Biochemist: The target is 6-pyruvoyl tetrahydrobiopterin synthase: MAGSSAQSSTAERIGYINRIESFSACHRLHSIHLSDEENKEVYGKCNNPNGHGHNYKVEVTVRGKIDAKTGMVMNLTDLKKCIEEVIMIPLDHKNLDKDVPYFTTVVSTTENVAVYIWDNMVKVLPPGLLHEIKIHETDKNVVVYRGE

The starting nanobody, numbered sequentially, is: QVQLVESGGGSVQAGGSLRLSCAASGNIDDTIVFGWFRQAPGKEREGVAALLRRSRPTYYADSVKGRFTVSLDNAKNTVYLQMNSLKPEDTALYYCAAQTELDLERRFKPSGYDYWGQGTQVTVSA

Here is the predicted structure of the unmutated complex.
Amino acid sequence: MAGSSAQSSTAERIGYINRIESFSACHRLHSIHLSDEENKEVYGKCNNPNGHGHNYKVEVTVRGKIDAKTGMVMNLTDLKKCIEEVIMIPLDHKNLDKDVPYFTTVVSTTENVAVYIWDNMVKVLPPGLLHEIKIHETDKNVVVYRGE
Amino acid sequence: QVQLVESGGGSVQAGGSLRLSCAASGNIDDTIVFGWFRQAPGKEREGVAALLRRSRPTYYADSVKGRFTVSLDNAKNTVYLQMNSLKPEDTALYYCAAQTELDLERRFKPSGYDYWGQGTQVTVSA
Repeated sequence: MAGSSAQSSTAERIGYINRIESFSACHRLHSIHLSDEENKEVYGKCNNPNGHGHNYKVEVTVRGKIDAKTGMVMNLTDLKKCIEEVIMIPLDHKNLDKDVPYFTTVVSTTENVAVYIWDNMVKVLPPGLLHEIKIHETDKNVVVYRGE
Repeated sequence: QVQLVESGGGSVQAGGSLRLSCAASGNIDDTIVFGWFRQAPGKEREGVAALLRRSRPTYYADSVKGRFTVSLDNAKNTVYLQMNSLKPEDTALYYCAAQTELDLERRFKPSGYDYWGQGTQVTVSA
């Protein structure tokens, strides 16, 4: 008798899985939609033509039902492989503006890096699982994007 | 440099099956996406399937979903296209292609791919 109620509750349980990776990249904040003067004014030191770099920390959160048979929201090894192929390999040790085609026309702000990562991750993960991309540009500067 | 060589093309009646192979060689560690394209006479080259080499998600054009399956044998560095329930409109020259920089928006567009095979002919008779 008690087991049927608990089984119903367990069958609808939702879990959140977060996996964290770090990558290093350099870039310049420079918008093709602004004049040179506007770029210097808006981005300040980040507009230096020689660029600058960050040690980014990216957090990928998936959300879904905890499978009754496996006990998982998603296989963590599969999530790791997706992150490696879509985030680490394309971005780590790269110049975002020169090595990543997306950023030739989109300024590589941390917000736009989060959008880039979301757009690629949502295409490789099971439908509906991707919940949030969080990027730490520095210890203090953090961006969160949820696909909205 | 990546080199791609297709094989397995041929003639088959409608409803039949064929498996295409694409042997990849050279600097294949740089490859992120493999794609299959086709070009019918008088038409532009179009993407039909794509696969990420490492994480293995697959993508299919609407016209082939449920009939075609792309896969990869890492040990042989060979990409396959299993084509089932073939139709006369599947008749085309089929190409294997590779992206060395990730561009999933162009996974079905020739402009998204850096390396190409020579093509293998598939002919499906009524």

Where does it sit?

Structural biologist: On a mostly helical surface, with CDR2 against the target's K81, C82, E85 and I89, and CDR3 against V86, P90, N120 and K123. All structures and binding changes here are computed, not observed. Substituted residues are the nanobody's, and those they touch are the target's.

Biochemist: Round 1 is Y59->D, in CDR2. What does the tyrosine do?

Structural biologist: It rests against K123 and hydrogen-bonds to its backbone. Predicted affinity rises, making this the best design so far. D59 has no steady contact, but the nanobody's L104 now meets N120, and its R107 meets K123. Perhaps removing the ring lets CDR3 settle closer.

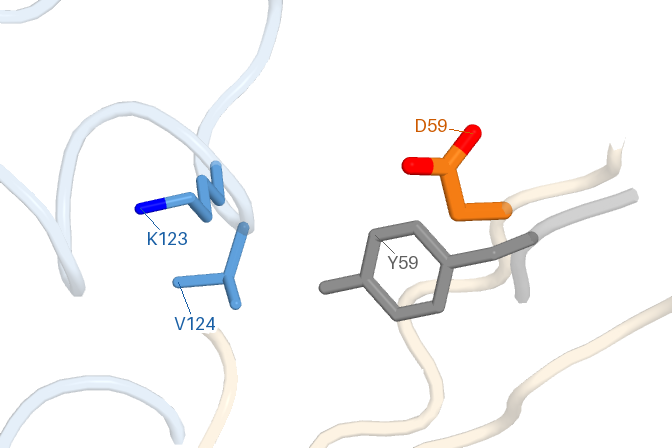
Y59->D near target K123 and V124, with the old side chain gray, the new orange and the target blue. Here and below, any dashes link polar atoms that lie close in one sampled model; some don't hold up in repeat predictions, and the text doesn't count them.

Biochemist: With D59 in place, what about I32->M in CDR1?

Structural biologist: I32 leans on E85. Predicted affinity falls sharply, and no reliable pose emerges. Flexible methionine may fit less snugly than a branched side chain.

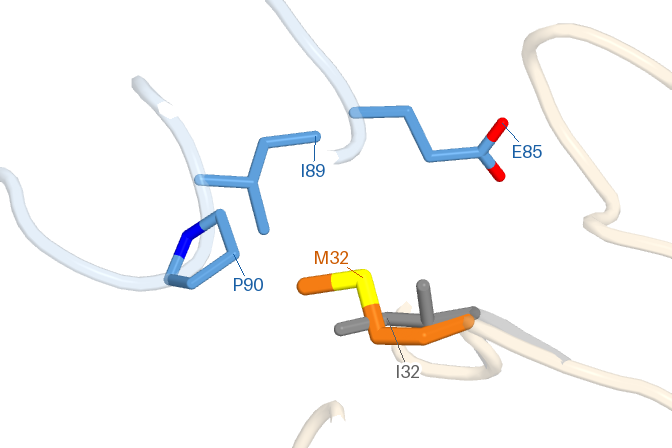
I32->M, overlaid on the earlier pose, near target E85, I89 and P90.

Biochemist: Round 3 combines R54->G, S55->A and P57->L.

Structural biologist: R54 touches E85 and I89, S55 touches K81 and C82, and both hydrogen-bond to E85; P57 lies against V124. The variant scores far below the best design so far and cannot be placed confidently. Losing the serine hydroxyl or loosening CDR2 with glycine could be responsible.

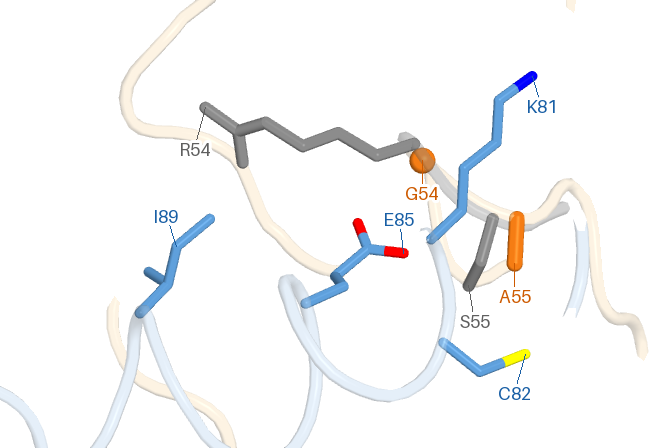
S55->A and R54->G, overlaid near target K81, C82, E85 and I89.

Biochemist: And S55->Y, L102->S and L104->Q?

Structural biologist: Besides S55's hold on E85, these alter CDR3, where L102 covers V86 and P90, and L104 meets N120 and K123. Predicted binding is much weaker, with the pose uncertain. Polar replacements probably sacrifice hydrophobic packing, and tyrosine may crowd the helix.

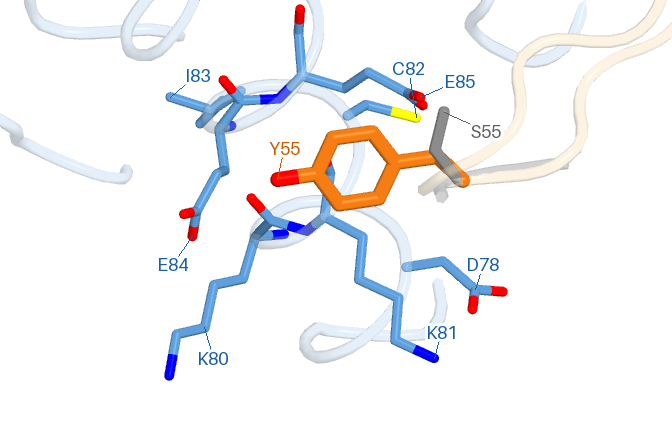
S55->Y, overlaid near target K81, C82 and E85.

Biochemist: Round 5 brings L52->V, R54->K and L104->I.

Structural biologist: L52 contacts E85 and V124, R54 contacts E85 and I89, and L104 contacts N120 and K123. The set is predicted to be strongly deleterious, leaving no dependable pose. Each substitution is conservative, so exact shape may matter.

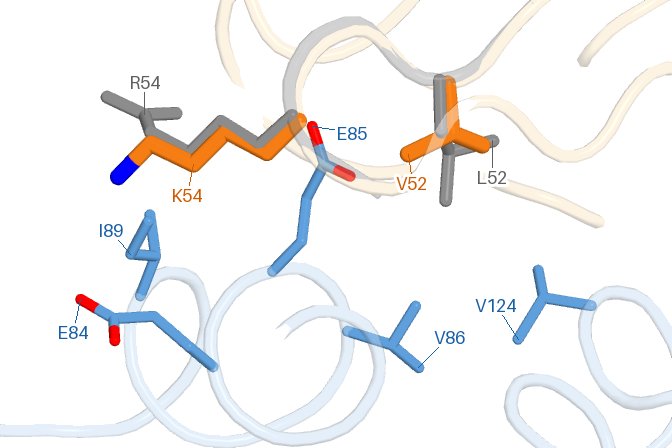
R54->K and L52->V, overlaid near target E85, I89 and V124.

Biochemist: What if L52->G accompanies R54->K and L104->I instead?

Structural biologist: That removes the side chain facing E85 and V124. Predicted affinity again falls steeply, without a convincing pose. Since both rounds share the other substitutions, we cannot single out position 52.

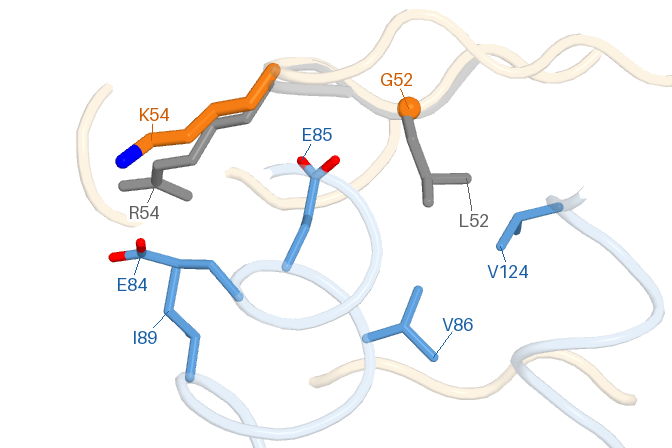
R54->K and L52->G, overlaid near target E85, I89 and V124.

Biochemist: Round 7 is L104->K alone.

Structural biologist: The leucine nestles against N120 and K123. Lysine scores far below it, and the placement becomes unreliable. A positive charge beside K123 is plausibly repelled, while also displacing nonpolar packing.

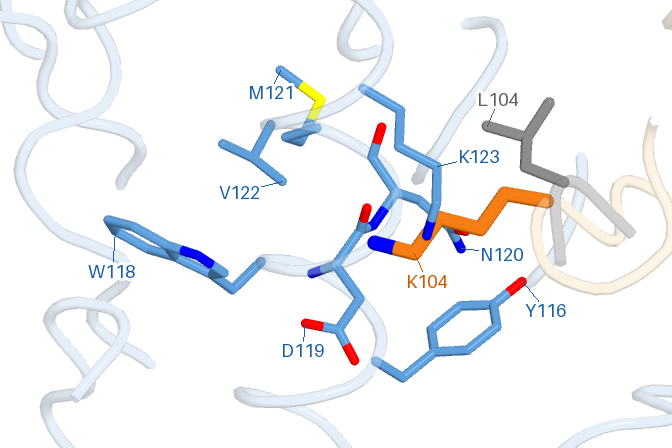
L104->K, overlaid near target N120 and K123.

Biochemist: How about I32->Y, S55->Y and P57->W?

Structural biologist: I32 and S55 meet E85, and P57 meets V124. With these aromatics, predicted binding is far weaker and no pose is trustworthy. Their combined bulk may hold the loops off the target.

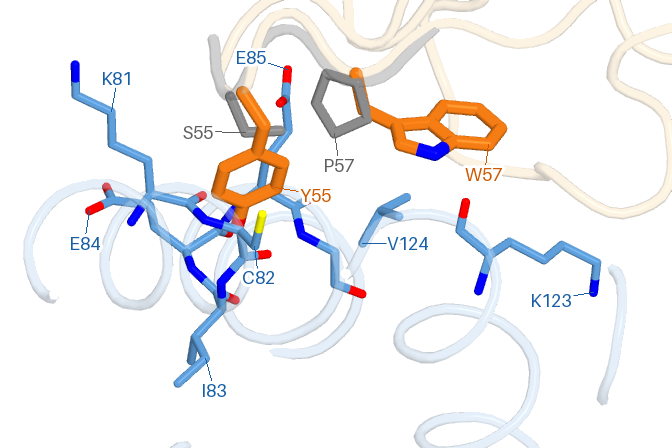
S55->Y and P57->W, overlaid near target K81, C82, E85 and V124.

Biochemist: Round 9 is L102->I, at the contact with V86 and P90.

Structural biologist: It is predicted to be highly deleterious, and the pose is in doubt. Hydrophobicity hardly changes, which suggests this patch needs leucine's shape, branching farther from the backbone.

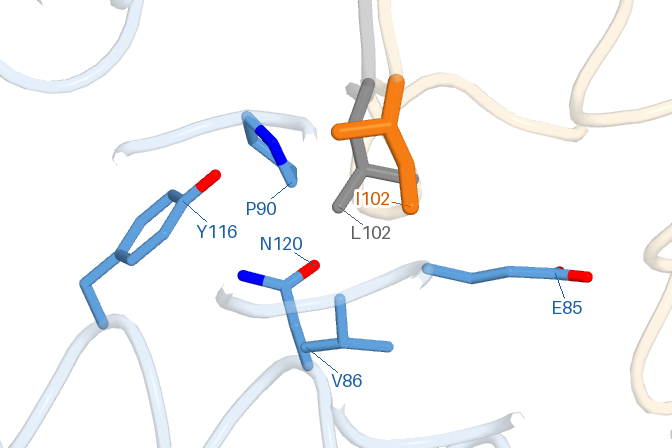
L102->I near target V86, P90 and N120.

Biochemist: What of D103->F, E105->L and R106->E, all in CDR3?

Structural biologist: D103 and R106 lack steady contacts, while E105 forms a salt bridge with K123, despite the target's acidic D119 nearby. Predicted affinity falls a long way, with no clear pose. Losing that bridge is a likely contributor, though the other substitutions could reshape the loop.

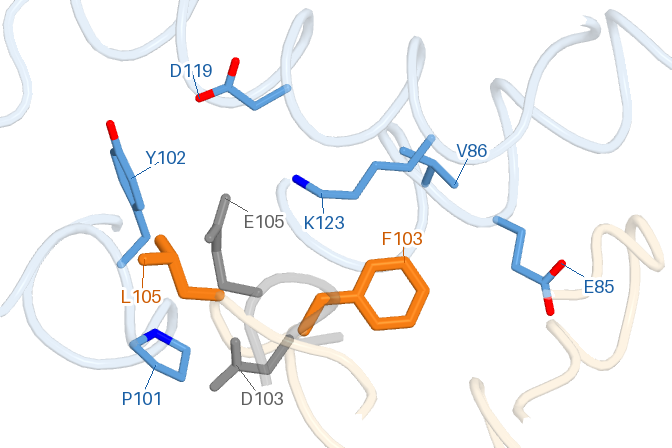
E105->L and D103->F, overlaid near target P101, D119 and K123.

Biochemist: Round 11 tries S55->N by itself.

Structural biologist: Serine sits against K81 and C82, bonding to E85 through both backbone and side chain. Asparagine scores far below it and gives no reliable pose. It can also donate hydrogen bonds, so its size or geometry is the likelier problem.

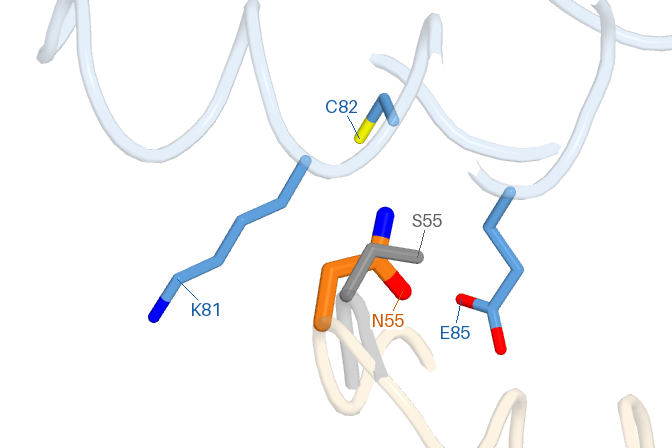
S55->N, overlaid near target K81, C82 and E85.

Biochemist: And P57->A, at the contact with V124?

Structural biologist: That is predicted to be about neutral and is not kept. Alanine still touches V124, and the nanobody's R107 is no longer close to the like-charged K123. The proline ring seems dispensable.

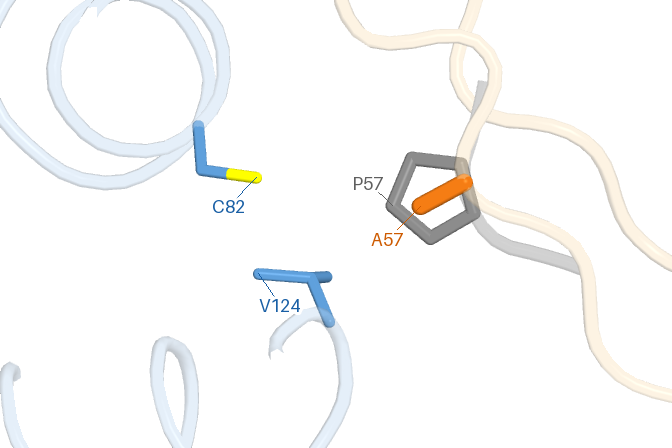
P57->A near target C82 and V124.

Biochemist: Round 13 has R53->H, R54->G and F108->L.

Structural biologist: Both arginines make backbone hydrogen bonds to E85, R54 also touches I89, and F108 has no steady contact. Predicted binding is much weaker, with no settled pose. Glycine may loosen the backbone that holds E85, but its effect isn't isolated.

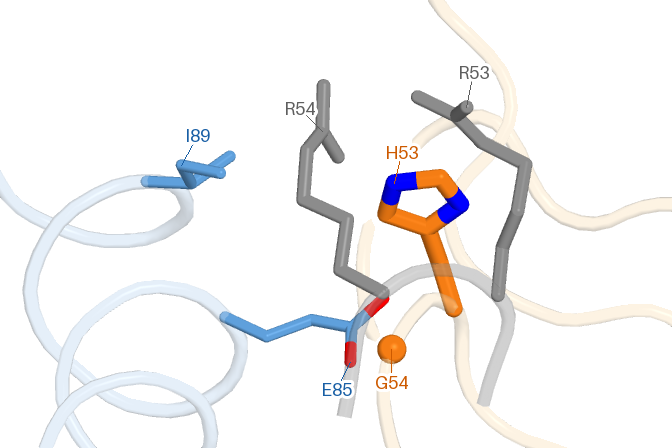
R53->H and R54->G, overlaid near target E85 and I89.

Biochemist: What about R54->I, E101->L and F108->L?

Structural biologist: R54 lies against E85 and I89, the nanobody's E101 only grazes the target's D99 and P101, and F108 has no lasting contact. Predicted affinity rises, and all three carry forward. I54 keeps the backbone bond and packs against K81, E84 and E85; L101 rests on P101; L108 still has no steady partner. Elsewhere, I32 gains I89 and L102 gains N120, while S55 leaves K81 and C82, and P57 leaves V124. Added nonpolar packing and removal of an acid near D99 may both help, but the credit cannot be divided.

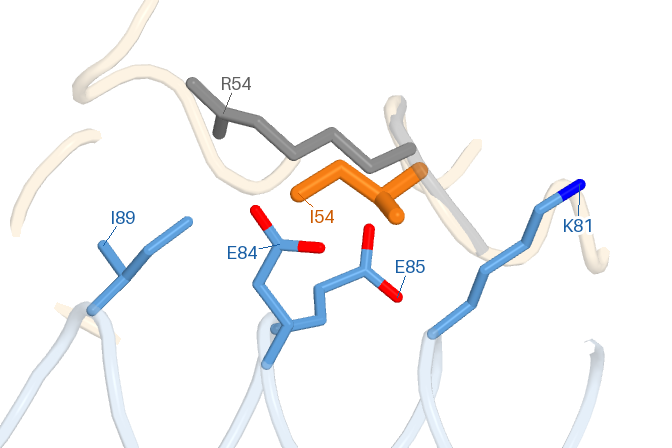
R54->I near target K81, E84, E85 and I89.

Biochemist: On that design, round 15 makes D29->Y, S55->N and E105->D.

Structural biologist: D29, in CDR1, brushes I89; S55 bonds to E85; E105 pairs with K123. Together they are predicted to be strongly deleterious, and the pose is unresolved. S55->N might suffice, given round 11, and the shorter aspartate may struggle to reach K123.

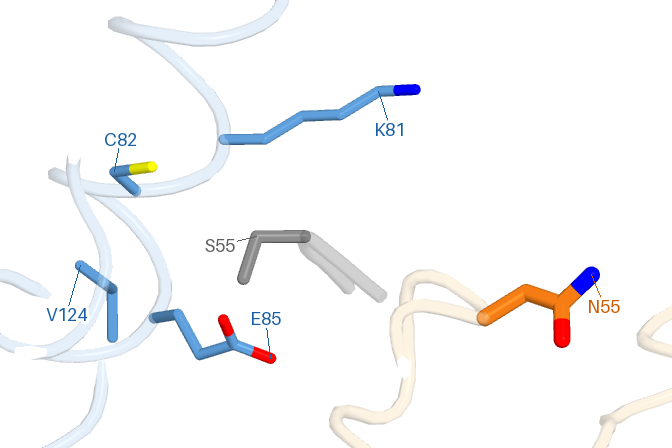
S55->N, overlaid near target K81, C82 and E85.

Biochemist: And I32->L, P57->I and L101->V?

Structural biologist: I32 now touches I89, P57 has no steady contact, and L101 meets the target's P101. The combination is predicted to be beneficial and becomes the best design so far. L32 spans E85 and I89, I57 restores contact with V124, and V101 stays on P101. Fuller packing at the edges is a plausible reason, though no substitution is isolated.

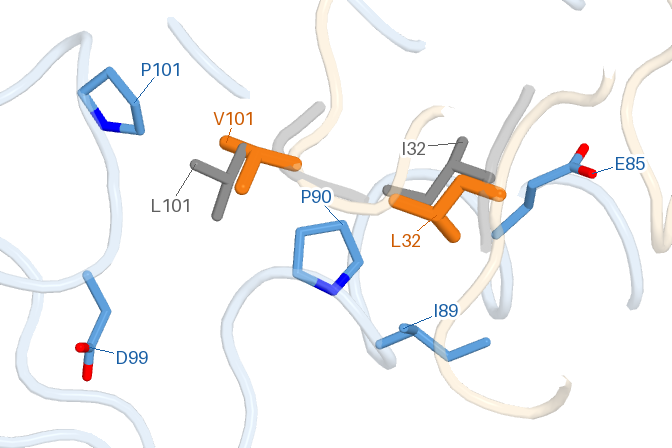
I32->L and L101->V near target E85, I89, D99 and P101.

Biochemist: Round 17 is L52->Y, S55->Y and V101->L.

Structural biologist: L52 and S55 both engage E85, and V101 touches the target's P101. The variant scores far below the best design so far, without a credible pose. Leucine was accommodated at 101 earlier, so tyrosines crowding E85 are the likelier cause.

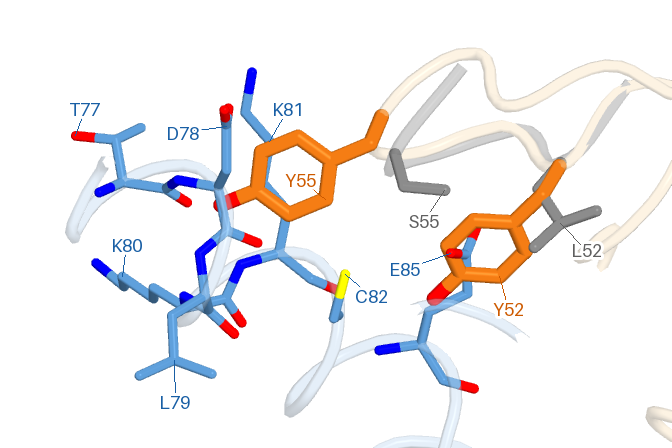
S55->Y and L52->Y, overlaid near target K81, C82 and E85.

Biochemist: Which design is best overall?

Structural biologist: The one from round 16, carrying I32->L, R54->I, P57->I, Y59->D, E101->V and F108->L. Its predicted binding is far stronger than the starting nanobody's, with a confidently modelled interface. Its sequence is: QVQLVESGGGSVQAGGSLRLSCAASGNIDDTLVFGWFRQAPGKEREGVAALLRISRITDYADSVKGRFTVSLDNAKNTVYLQMNSLKPEDTALYYCAAQTVLDLERRLKPSGYDYWGQGTQVTVSA

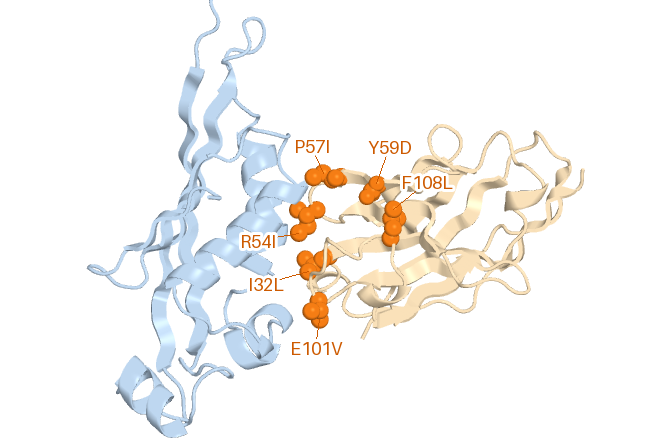
The final complex, with the target pale blue, the nanobody pale orange and the changed side chains as orange spheres.

Biochemist: So what does this target want?

Structural biologist: The predictions favor a compact CDR2 around the target's E85, with backbone hydrogen bonds from nanobody positions 53 to 55, serine's hydroxyl at 55 and leucine alongside at 52. In CDR3 they favor L102 over V86 and P90, L104 against N120 and K123, and E105 pairing with K123. Branched aliphatic residues suit positions 32, 54, 57 and 101, though these gains came in groups, and aspartate is preferred to tyrosine at 59.

They argue against methionine at 32, anything larger than serine at 55, isoleucine at 102 and lysine at 104. Aromatics at 32, 52, 55 or 57, and glycine at 52 or 54, also look unfavorable, but appeared only in combinations.